Biochemist: The target is a Cro/C1-type helix-turn-helix DNA-binding protein from Bacteroidota: MEKELNEIKKQLTARIHLVFLKDFNGNKTLFARTVGCDEKAIRLLFDFGQGMSLNLLLKISRAIGKTPSELLDGLALPHDVEVPLPNKRKPTKKG

The starting nanobody, numbered sequentially along its chain, is: QVQLQESGGGLVQPGGSLRLSCAASGFTFSTYYMSWVRQAPGEGREWVSTISNDGSKTYYADSVKGRFTIARDNVKNTLYLLMDSLKSDDTAVYYCARLDDDPRGRFYWGQGTQVTVSS

Structural biologist: All structures and outcomes here are computed predictions of the interface, with no experimental support.

Biochemist: What does Y59V, in the nanobody's CDR2, do?

Structural biologist: It ranks worse than the starting design, which remains our template, the best design so far. A large aromatic side chain becomes a short, branched one, but neither design is placed reliably on the target, so contacts cannot explain the difference.

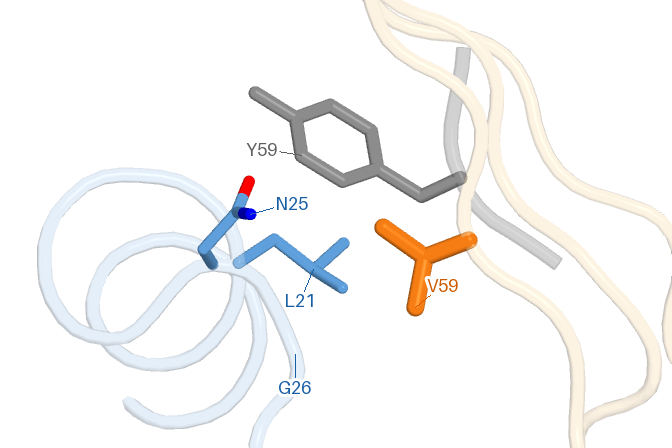
Y59V is shown with target L21, N25 and G26, with the old side chain gray, the new one orange and target residues blue. Here and below, any dashes link polar atoms that lie close in one sampled model; a bond that most other predictions lack is treated as absent in the text.

Biochemist: And Y33K, in CDR1?

Structural biologist: This edit is expected to reduce affinity, so the template stays. It trades a ring for a flexible, positively charged chain, again with no dependable binding arrangement to interpret.

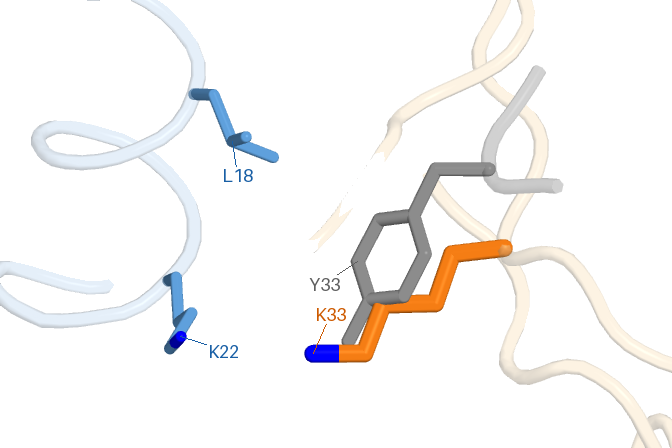
Y33K is shown with target L18 and K22.

Biochemist: What about L99Y, in CDR3?

Structural biologist: That mutant ranks far better and becomes the template. The nanobody now takes up a defined position, with Y99 hydrogen bonding to target H17 and resting against H17 and L18. Tyrosine probably suits this helix because it offers both a broad nonpolar face and a polar tip.

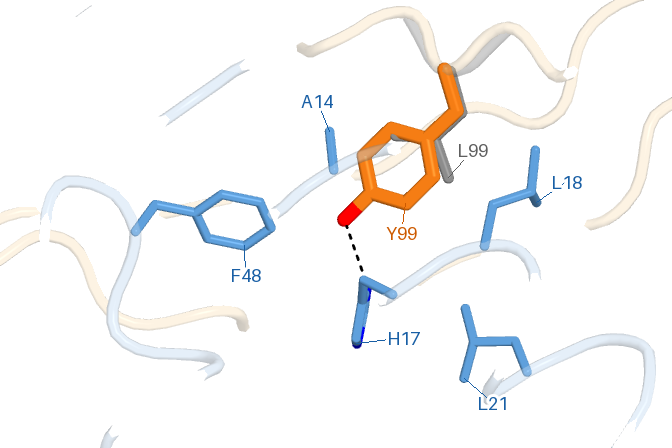
L99Y appears alongside target A14, H17, L18, L21 and F48.

Biochemist: With Y99 in place, how does F107G in CDR3 fare?

Structural biologist: It is expected to be a far weaker binder. F107 lies against target Q11, A14 and F48, and its backbone hydrogen bonds to Q11. With glycine, no reliable complex emerges, perhaps because the packing is gone and the backbone is looser.

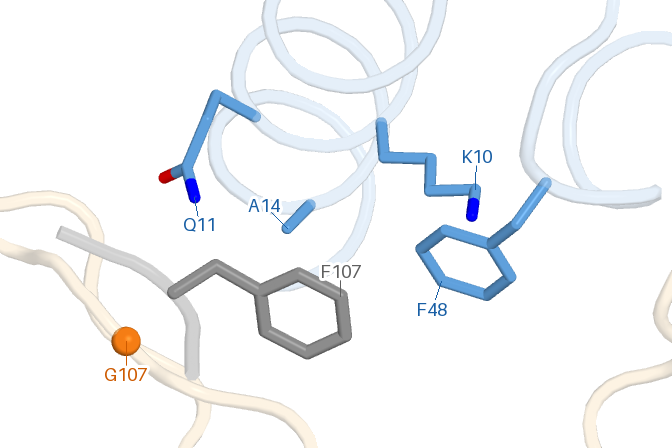
F107G is laid onto the template's pose, beside target K10, Q11, A14 and F48.

Biochemist: What happens with Y99H?

Structural biologist: It ranks worse, so tyrosine stays. Histidine still meets target H17 and L18 and adds A14, but its hydrogen bond goes to the A14 backbone instead of H17. Elsewhere, binder R45 and Y59 lose hydrogen bonds to the backbones of target F48 and L21, respectively, and binder D62 loses its salt bridge with target K28. The shorter ring may shift the whole nanobody.

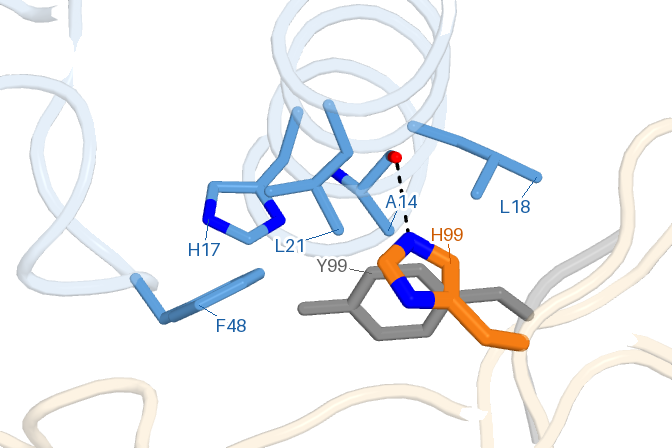
Y99H is drawn with target A14, H17, L18, L21 and F48.

Biochemist: And P103H, also in CDR3?

Structural biologist: A large drop in affinity is expected. Proline only grazes target R15 and D73. H103 gains a backbone hydrogen bond to R15, and binder Y99 reaches target A14, but the same links from binder R45, Y59 and D62 disappear. The local gains seem to come at the expense of the wider fit.

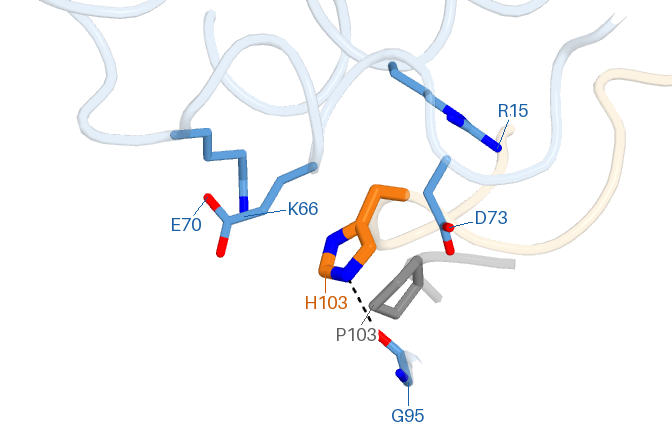
P103H is shown with target R15, K66, E70, D73 and G95.

Biochemist: How does D101G, in the same loop, compare?

Structural biologist: It ranks worse than the template. Aspartate forms a salt bridge with target K22 and sits against L18, whereas glycine merely brushes L18. Binder Y59 also loses its hydrogen bond to target L21. The missing charge pair is a likely cause, though added flexibility could contribute.

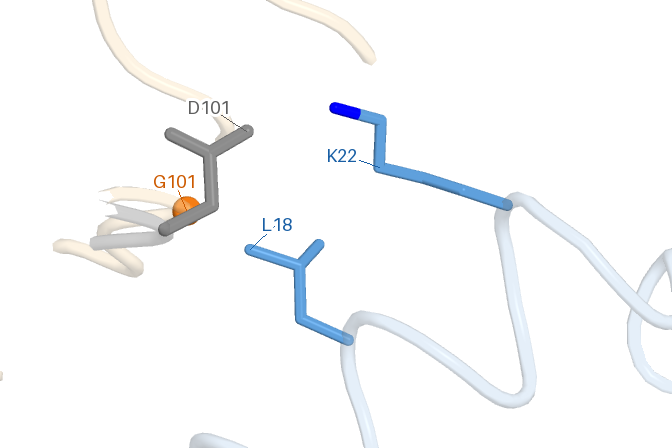
D101G appears beside target L18 and K22.

Biochemist: What does R106K do in CDR3?

Structural biologist: The ranking is essentially unchanged, and the template keeps arginine. R106 hydrogen bonds to the backbone of target G74, while lysine makes only glancing contact with Q11 and G74. That bond appears dispensable, at least when the positive charge is retained.

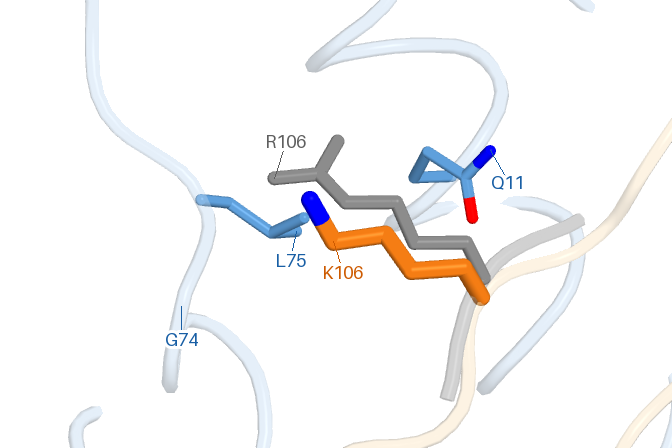
R106K is drawn with target Q11, G74 and L75.

Biochemist: Back in CDR1, what about Y33A?

Structural biologist: This mutant ranks far worse. The tyrosine rests on target L18 and K22, and with alanine the nanobody has no dependable placement. A methyl group is presumably too small to cover the leucine and the hydrocarbon part of the lysine.

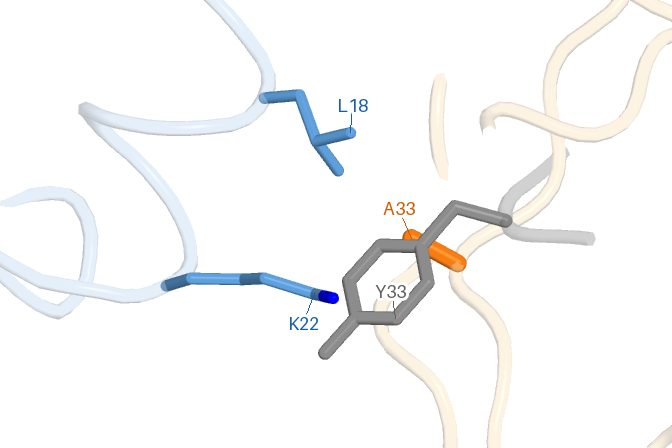
Y33A is shown with target L18 and K22.

Biochemist: And Y33V?

Structural biologist: It is expected to be a weaker binder than the template, though the penalty is milder than for alanine. Valine keeps the contact with target L18 but loses K22, and the backbone hydrogen bond between binder R45 and target F48 goes too. It seems to replace only part of the ring's surface.

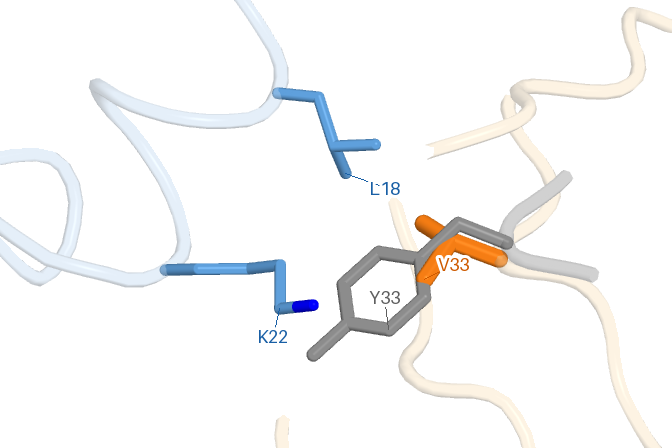
Y33V appears beside target L18 and K22.

Biochemist: How does P103N fare?

Structural biologist: It ranks worse. Asparagine finds no lasting partner in place of proline's faint contacts, and binder Y59 loses both its hydrogen bond to target L21 and its contact with N25. Together with the histidine mutant, this suggests that proline matters by restraining the shape of CDR3.

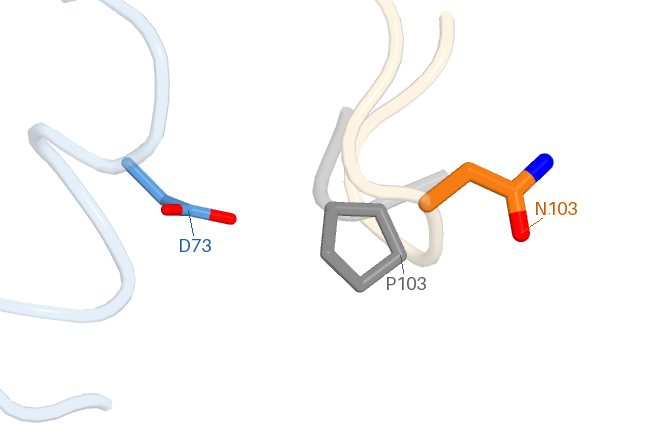
P103N is drawn with target D73.

Biochemist: What comes of F107V?

Structural biologist: The edit is expected to enhance affinity, and it joins L99Y in the template. Valine keeps the backbone hydrogen bond to target Q11 and the contact with A14, while giving up the ring's packing against Q11 and F48. The contacts alone do not explain the gain. Given the glycine result, this position may need a nonpolar side chain, with a compact, branched one fitting more easily.

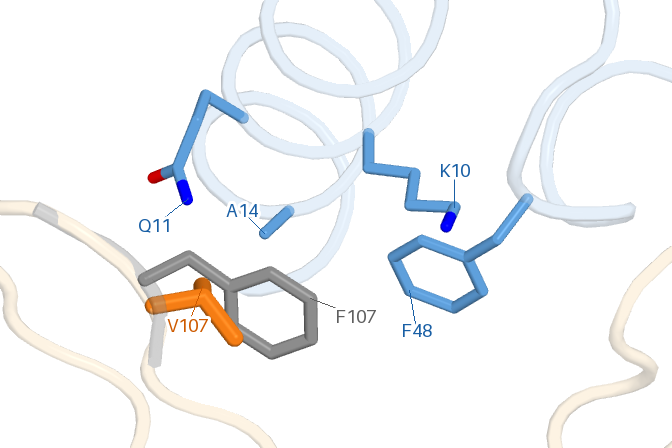
F107V is shown with target K10, Q11, A14 and F48.

Biochemist: On that template, what does R104V in CDR3 do?

Structural biologist: It is expected to reduce affinity sharply. Arginine lies against target D73 and forms a salt bridge with it, whereas valine scarcely reaches R15 and D73. This acidic spot on a target loop probably calls for a long, positively charged partner.

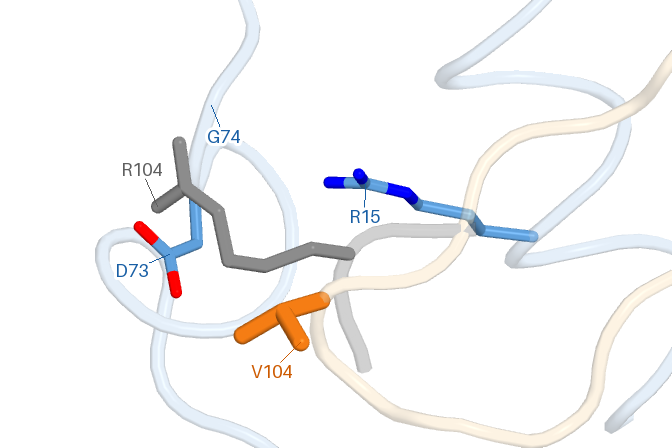
R104V appears alongside target R15, D73 and G74.

Biochemist: And Y59K, in CDR2?

Structural biologist: It ranks far worse. Y59 nestles against target L21 and N25, and with lysine the complex is no longer modelled with confidence. Since valine also fares worse here in the starting design, the broad ring is plausibly what this surface needs.

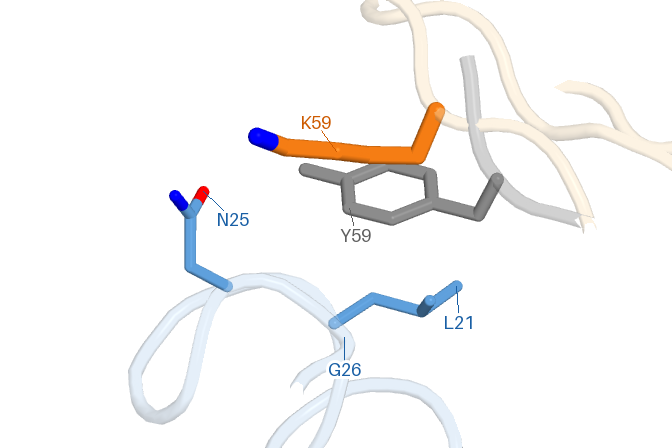
Y59K is drawn with target L21, N25 and G26.

Biochemist: What about D100V, in CDR3?

Structural biologist: A weaker binder is expected, so aspartate stays. Either residue only skims target L18. Binder P103 gains a backbone hydrogen bond to target R15, but binder Y59 and D101 lose their packing with target N25 and L18, respectively. The effect looks indirect, possibly through loop shape.

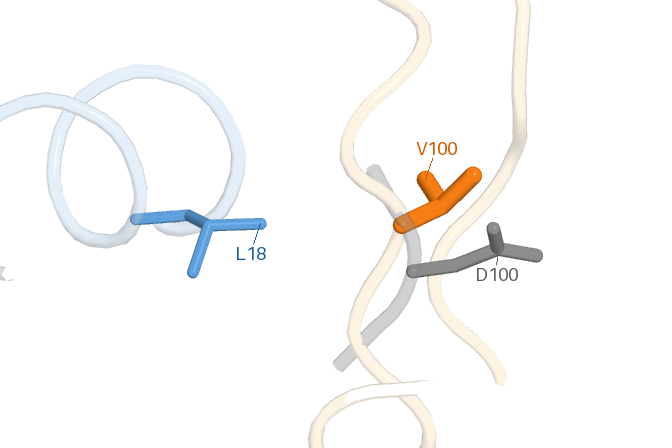
D100V is shown beside target L18.

Biochemist: How does T50S, in CDR2, compare?

Structural biologist: It ranks better and becomes the template. Serine touches target L21, as threonine does. Binder Y33 now reaches L21 too, and binder Y59 meets target G26, although binder D101 loses its packing with target L18. Removing a methyl group may give the tyrosines room to settle.

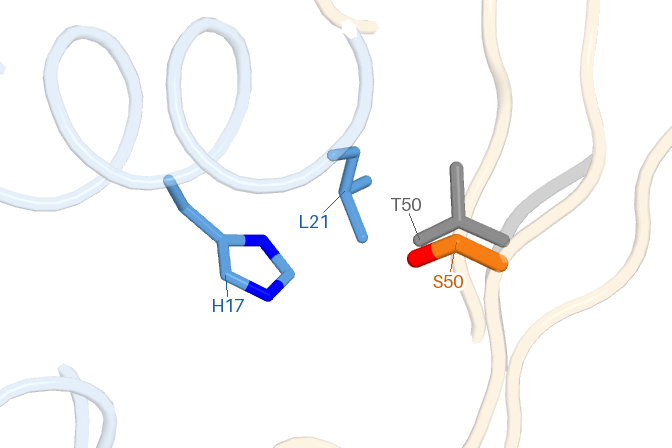
T50S appears with target H17 and L21.

Biochemist: Which design ranks best overall?

Structural biologist: The one carrying T50S+L99Y+F107V. It is expected to be a far stronger binder than the starting design, although its predicted interface is only moderately confident. Its sequence is: QVQLQESGGGLVQPGGSLRLSCAASGFTFSTYYMSWVRQAPGEGREWVSSISNDGSKTYYADSVKGRFTIARDNVKNTLYLLMDSLKSDDTAVYYCARYDDDPRGRVYWGQGTQVTVSS

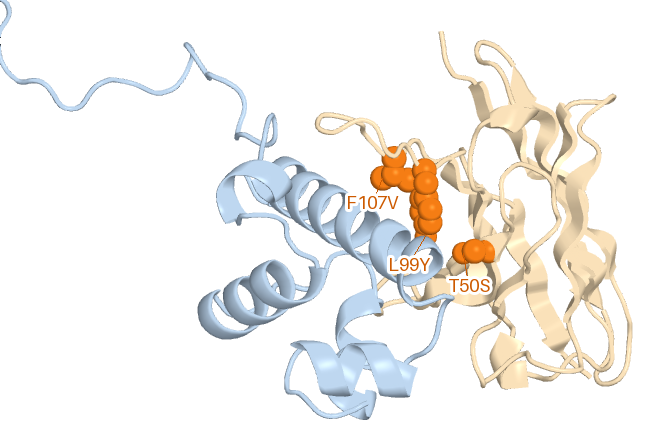
The whole final complex is shown with the target pale blue, the binder pale orange and side chains that differ from the start as orange spheres.

Biochemist: So what does this target want from a binder?

Structural biologist: The predictions favor tyrosines at binder positions 33, 59 and 99, covering the target helix around H17, L18, L21 and K22 and the loop that follows. Y99 adds a hydrogen bond to target H17, and Y59 adds one to the L21 backbone. Smaller residues are preferred at binder positions 50 and 107: serine beside target L21, and valine against target Q11 and A14.

Around that core they favor complementary charges, with binder D101 paired to target K22 and binder R104 to target D73. The modelled framework also takes part, with binder D62 pairing with target K28 and binder V37, R45 and W109 meeting target F48, though no mutant tests those positions.

Binder position 106 tolerates lysine. The predictions argue against shrinking the tyrosines, putting lysine at 33 or 59, removing the CDR3 salt bridges or cutting position 107 down to glycine. They also favor keeping binder D100 and P103, which make little contact themselves but may hold CDR3 in the shape the rest of the interface needs.